Side-chain choices for a minibinder against EspC

A lone tyrosine stands out in the mostly helical binding site on the excreted virulence factor EspC, among methionines, leucines and scattered charges. A 91-residue minibinder meets this surface with three helices. All structures and binding outcomes here are computed predictions, with nothing measured experimentally.

Target: MAEIFQQFGGMMDAAQGYRNLGQERMTAAQDQASAANALASGAWCSEDYTDYFANVQLQTNETHAHGTDAVQRGTVMDQVVADGQSTLATCRGIAGSLRV

Starting binder: SERERDAEVMEKVVEQVKRFQRVVAKGFANILRAPKSGSLRLDEEAIADLKEKAGEELDELERLVNQIKNEGIREELLARIKRHREFLSLL

Computed backbone of the complex, before any changes:
């Protein structure tokens, strides 16, 4: 197998790693928000717990933002790989046509 | 002939594209620390290094492409290099 195909496999793994991290972080944020909402809808709506819920909201927002950033980075990594493959193919085609 | 000289340059261009791809692949492998650690800040230094090194390979690619006499080929490949630089800026 050519070294370049192994390098592309590694680049796809890296992009998928960022998407997996992003999905895990968004899922964790959703689960955390759901748990906090369940507590807030019950007997936990006292003023003593206001700071707790505010902190959970800030943390879940930040966790979700990190998740979307990671997914976006994985998407751009895929675009870089695809564009490189396309450019290589085009250059090989041009080189071949000049040899005829 | 001009066609034969362009063919020789294009062989170097193909090898330079492969070199660019290897630099990108190595850089992507180096930025997996954030997914494992959960910290995107660790990625910023590695991403900056990747952008610098990949940019150097695109600079050499552009130097080679500028030696191509066929205007249509040269202009297409310069546009592709510009697009590669744009994608790198988005990382």
């Amino acid at each position: 197998m050519a070294e370049i195909f192994q390098q592309f496999g590694g680049m796809m793994d890296a992009a998928q790693g960022y998407r997996n991290l992003g999905q895990e972080r968004m899922t964790a944020a959703q689960d955390q928000a759901s748990a906090a909402n369940a507590l807030a809808s019950g007997a936990w709506c006292s003023e003593d717990y206001t700071d707790y819920f505010a902190n959970v909201q800030l943390q879940t927002n930040e966790t979700h933002a990190h998740g979307t950033d990671a997914v976006q980075r994985g998407t751009v990594m895929d675009q870089v790989v695809a564009d490189g493959q396309s450019t290589l193919a085009t250059c090989r085609g041009i080189a071949g046509s000049l040899r005829v | 002939s001009e066609r034969e000289r362009d063919a020789e340059v294009m062989e170097k261009v193909v090898e330079q594209v492969k070199r660019f791809q290897r630099v990108v692949a190595k850089g992507f492998a180096n930025i997996l620390r954030a997914p494992k650690s959960g910290s995107l800040r660790l990625d910023e230094e590695a991403i900056a290094d990747l952008k610098e090194k990949a940019g150097e390979e695109l600079d050499e690619l552009e130097r080679l492409v500028n030696q191509i006499k066929n205007e249509g080929i040269r202009e297409e490949l310069l546009a592709r290099i510009k697009r590669h630089r744009e994608f790198l800026s988005l990382l």

Mutations always refer to the binder. Each variant is built on the incumbent, the best design so far, and compared with it.

1. Under E76->Y + R80->N, the interface is predicted to weaken. Binder R80 hydrogen-bonds to target S86, T87 and T90, while the shorter asparagine reaches only T87. The new tyrosine rests against target T90, apparently without making up for the lost bonds.

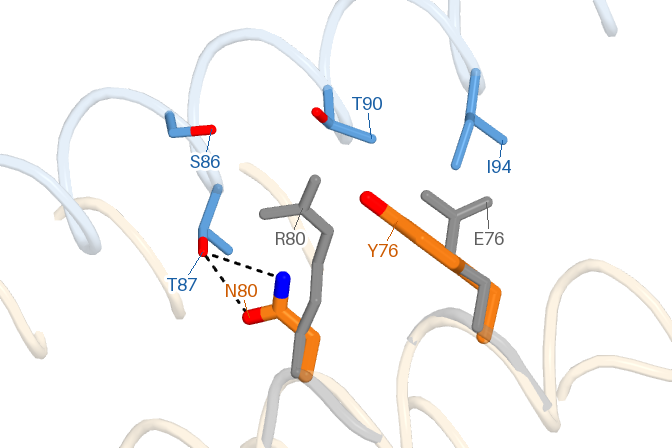
R80->N + E76->Y near target S86, T87 and T90, with old side chains gray, new ones orange and target residues blue. Throughout, dashed lines are the polar contacts of just the one model drawn; the text counts only contacts that most of the models share.

2. R3->W + M10->F versus the incumbent: a large predicted advantage to the incumbent. Binder R3 hydrogen-bonds to the backbone of target S97, L98 and V100, whereas tryptophan only grazes L98. Phenylalanine keeps all of methionine's partners, so losing the arginine is the likelier cause, although some neighboring packing also disappears.

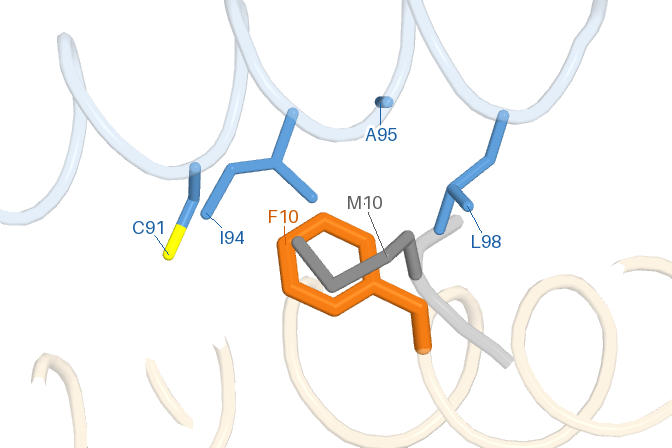
M10->F beside target C91, I94, A95 and L98.

3. In the modelled complex, R22->Y + A25->L binds about as favorably as the incumbent. Position 22 hardly reaches target Q7 either way. Leucine adds target F8 to alanine's contacts with Q7 and M11, so there seems to be room for bulk but little reward.

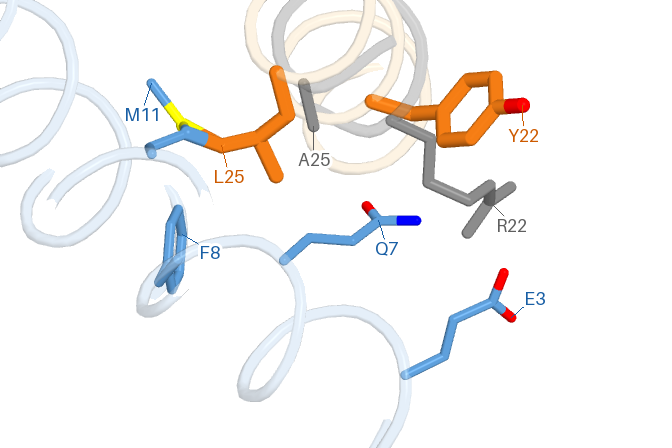
A25->L + R22->Y near target Q7, F8 and M11.

4. With F28->S + R83->D, the interface is expected to be neither stronger nor weaker. Serine keeps target M11 but gives up M77 and V80, and binder position 83 loses its salt bridge to target D83. Binder V24 picks up target V80, which may partly compensate.

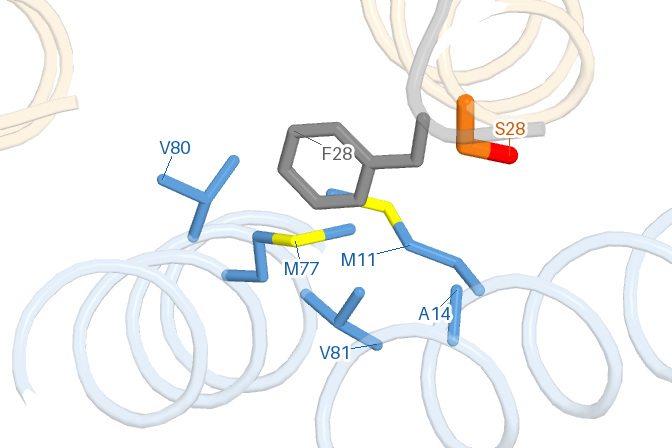
F28->S facing target M11, M77 and V80.

5. E44->K + L90->R against the incumbent is a tie in predicted binding. Lysine replaces a salt bridge to target R73 with a like-charge pairing. Arginine keeps the contact with target V76 and adds a hydrogen bond to Q79, so the effects may cancel.

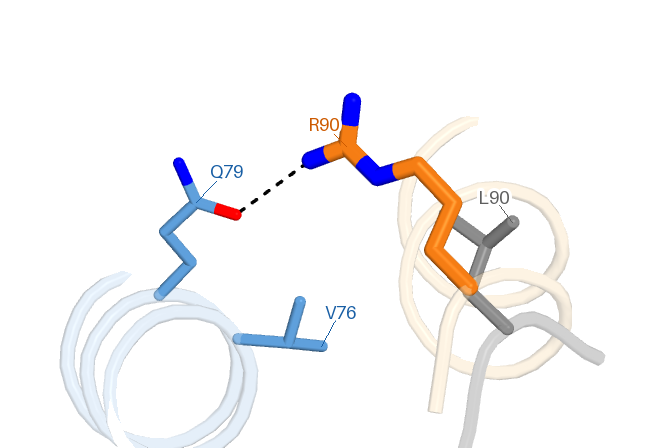
L90->R beside target V76 and Q79.

6. V14->D + D43->E is computed to bind more favorably and becomes the incumbent. Glutamate, one methylene longer than aspartate, keeps the hydrogen bond and packing with target Y18 while also forming a salt bridge to R25. Position 14 loosens its hold on target C91 and R92. The new bridge is a plausible explanation, though neither mutation is tested alone.

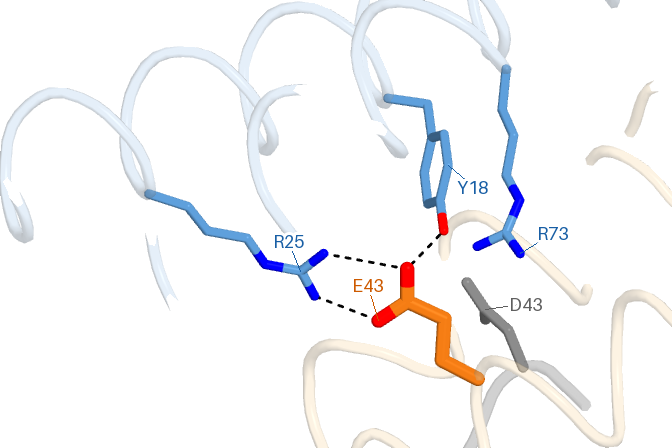
D43->E among target Y18, R25 and R73.

7. Under E43->D + I47->Q, the predicted interface becomes much weaker. Aspartate still hydrogen-bonds to target Y18 but loses the packing there and the bridge to R25. Glutamine adds hydrogen bonds to target Y18 and R73, yet binder E44 loses its salt bridge and binder H84 its hydrogen bonds. Reach at position 43 probably matters, but the glutamine may share the blame.

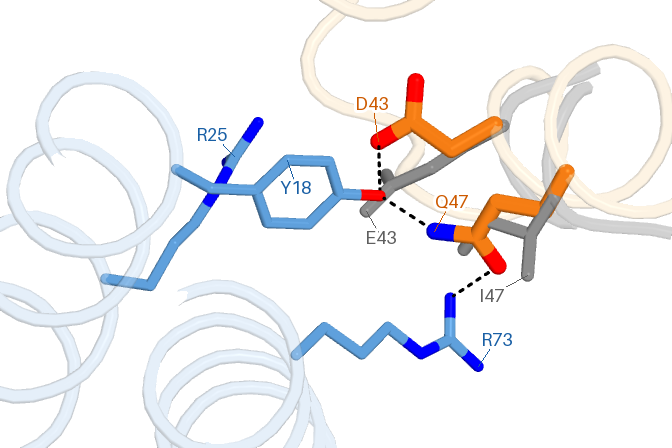
E43->D + I47->Q with target Y18, R25 and R73.

8. D14->Y + I73->W versus the incumbent: no clear predicted advantage either way. Tyrosine settles against target L88 and C91, and tryptophan adds S97 to the target contacts at I94 and L98. Binder R80 meanwhile loses its bond to target S86 and its packing on T90, perhaps offsetting the gains.

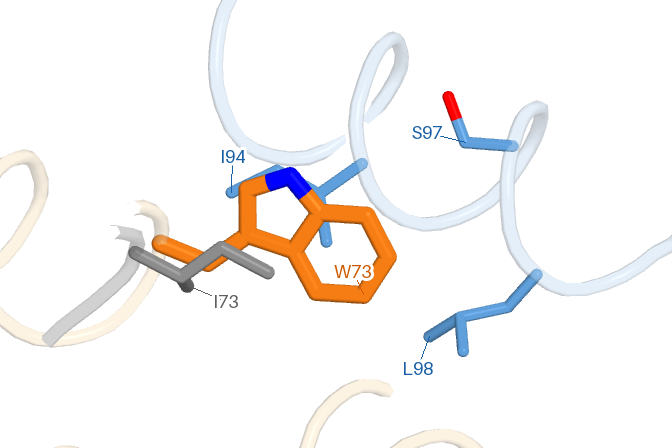
I73->W beside target I94, S97 and L98.

9. In the modelled complex, P35->A + F87->R binds more favorably than the incumbent, and both mutations carry forward. Phenylalanine merely lies against target Q79 and D83, whereas arginine hydrogen-bonds to the first and forms a salt bridge with the second. Alanine keeps target Y18 but drops L21. The better chemical match at position 87 seems the likelier contributor, although replacing proline may also help the helix.

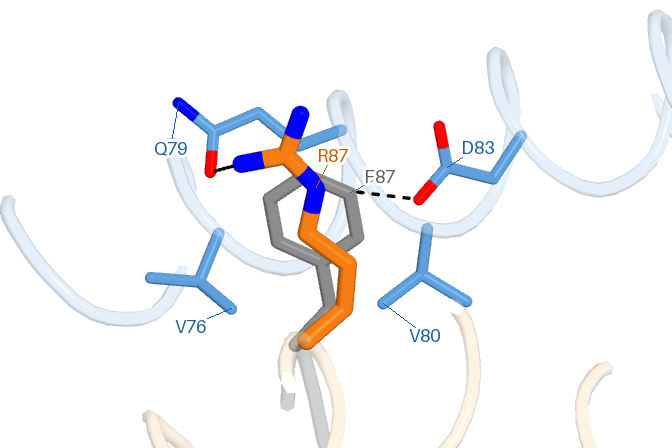
F87->R near target Q79, V80 and D83.

10. F28->Y + L40->N leaves the predicted strength of the interface about the same. Tyrosine stays on target M11 and M77, trading the V80 contact for a hydrogen bond to the M77 backbone. Asparagine adds a hydrogen bond to target H66. Such bonds may only repay the cost of taking polar groups out of water.

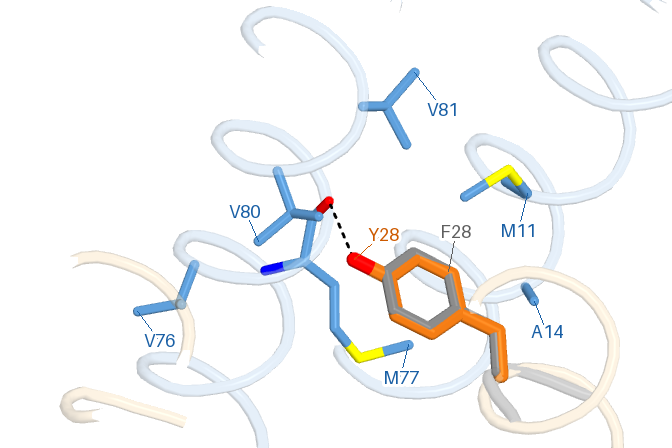
F28->Y among target M11, M77 and V80.

11. E11->W + L91->D draws level with the incumbent in computed binding. Tryptophan gives up the salt bridge to target R99 and finds no lasting partner, while binder positions 90 and 91 both stop packing against target V76. The contacts do not explain why these losses cost so little.

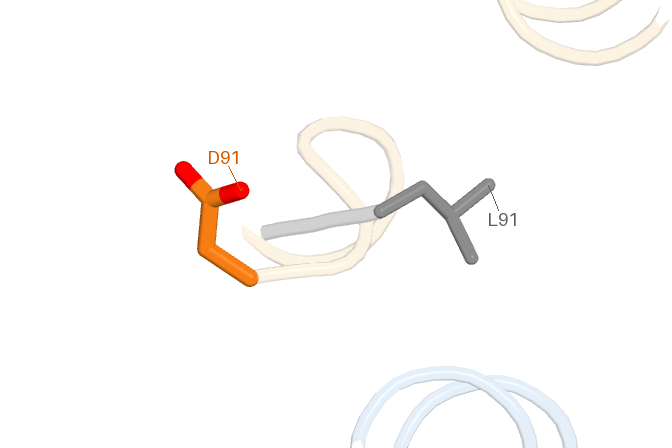
L91->D with the old binder overlaid on the new pose and no target residue near enough to draw.

12. L40->Q + H84->K is modelled to bind about as well as the incumbent. Glutamine touches target H66 as leucine does. Lysine keeps the hydrogen bond to target T87 and adds a salt bridge with D83. That carboxylate already pairs with binder R87, which may limit the value of another positive charge.

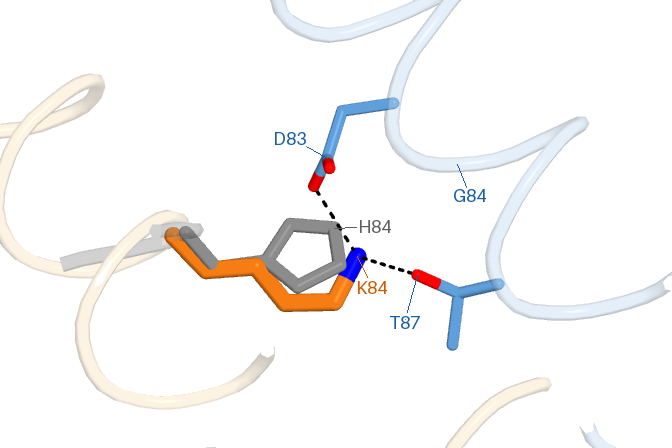
H84->K beside target D83, G84 and T87.

13. Under I47->V + R80->H, expected binding is essentially unchanged. Valine preserves the packing against target R73. Histidine contacts target S86, T87 and T90 and hydrogen-bonds to the latter two. Compared with asparagine's narrower reach, this suggests that spanning the patch matters more than having arginine itself.

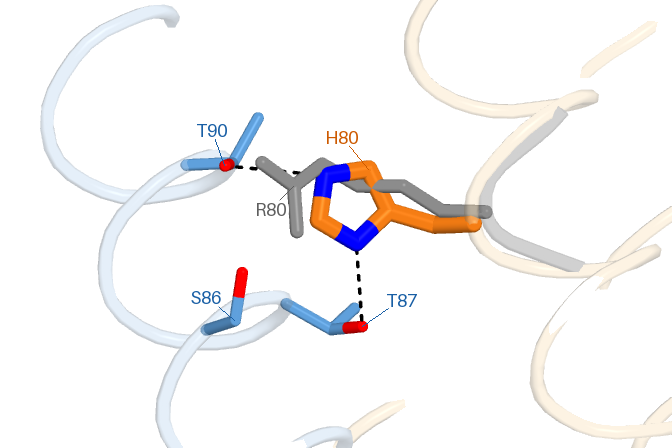
R80->H facing target S86, T87 and T90.

14. F28->W + R87->Y versus the incumbent: the predicted advantage goes to the incumbent. Tryptophan keeps target M77 but leaves M11 and V80 for A14, A15, Y18 and R73. Tyrosine hydrogen-bonds to target D83 but cannot supply a salt bridge, and the hydrogen bond to Q79 goes too. Either the shifted ring or the lost charge could be responsible.

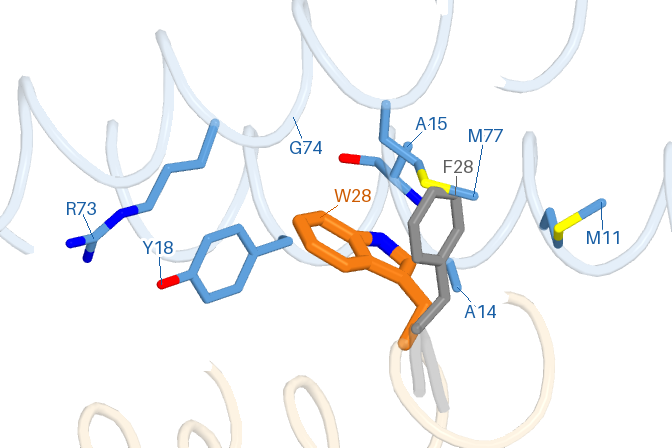
F28->W among target M11, A14, Y18, R73 and M77.

15. In the computed complex, A25->S + K36->E binds about as favorably as the incumbent. Serine retains target M11 and loses Q7. Position 36 only skims target L21 with either charge, which probably explains why the reversal is tolerated.

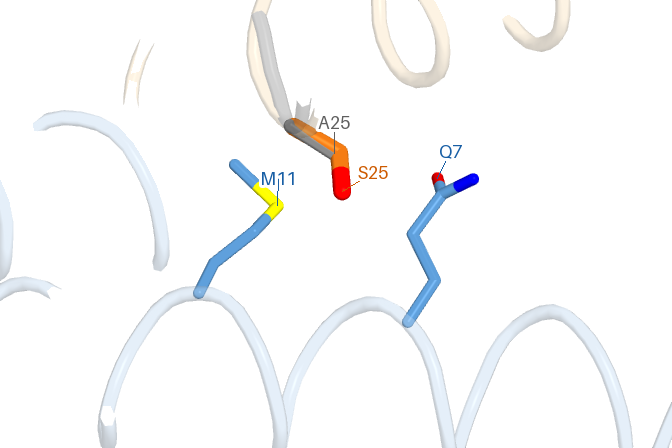
A25->S beside target Q7 and M11.

16. With D14->Y + K18->D, the interface is predicted to be neither stronger nor weaker. In this incumbent, binder D14 forms a salt bridge with target R92. Tyrosine replaces it with a hydrogen bond and lies against target L88, C91 and R92. Removing binder K18 also takes a like charge away from that arginine, and the trade appears even.

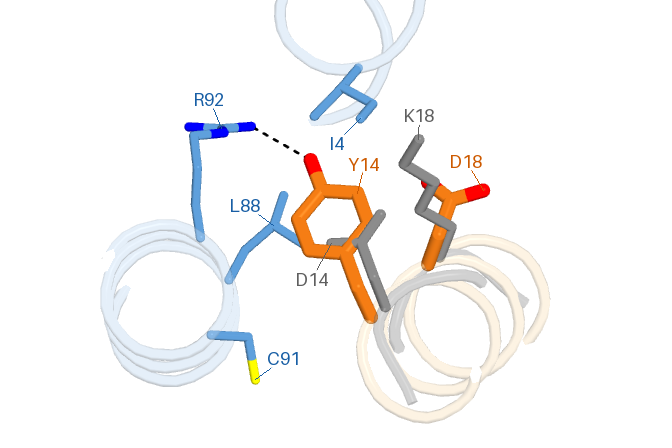
D14->Y + K18->D near target I4, L88, C91 and R92.

The best design overall carries V14->D + P35->A + D43->E + F87->R. It is predicted to bind far better than the start, with a confidently modelled interface.

Final binder: SERERDAEVMEKVDEQVKRFQRVVAKGFANILRAAKSGSLRLEEEAIADLKEKAGEELDELERLVNQIKNEGIREELLARIKRHRERLSLL

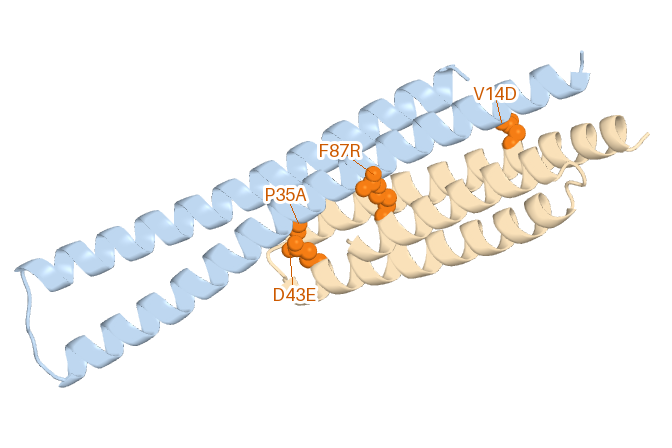
The whole final complex, with the target pale blue, the binder pale orange and side chains that differ from the start as orange spheres.

The predictions favor polar side chains that can reach complementary partners on EspC, though paired mutations make each assignment an inference. The preferred binder has glutamate at 43 for target Y18 and R25, arginine at 87 for target Q79 and D83, and arginine at 3 for the target's C-terminal backbone. At 80, arginine or histidine can span target S86 to T90.

Nonpolar binder residues at 10, 17, 32 and 73 supply packing in the model, and isoleucine or valine suits 47. Binder positions 14, 25 and 40 look permissive, while 28 accepts phenylalanine, tyrosine or serine in the pairs tried.

The predictions argue against shortening 43 while making 47 polar, and against the pairs that put asparagine at 80, tryptophan at 3, or tryptophan at 28 with tyrosine at 87. No variant that adds aromatic bulk improves predicted binding.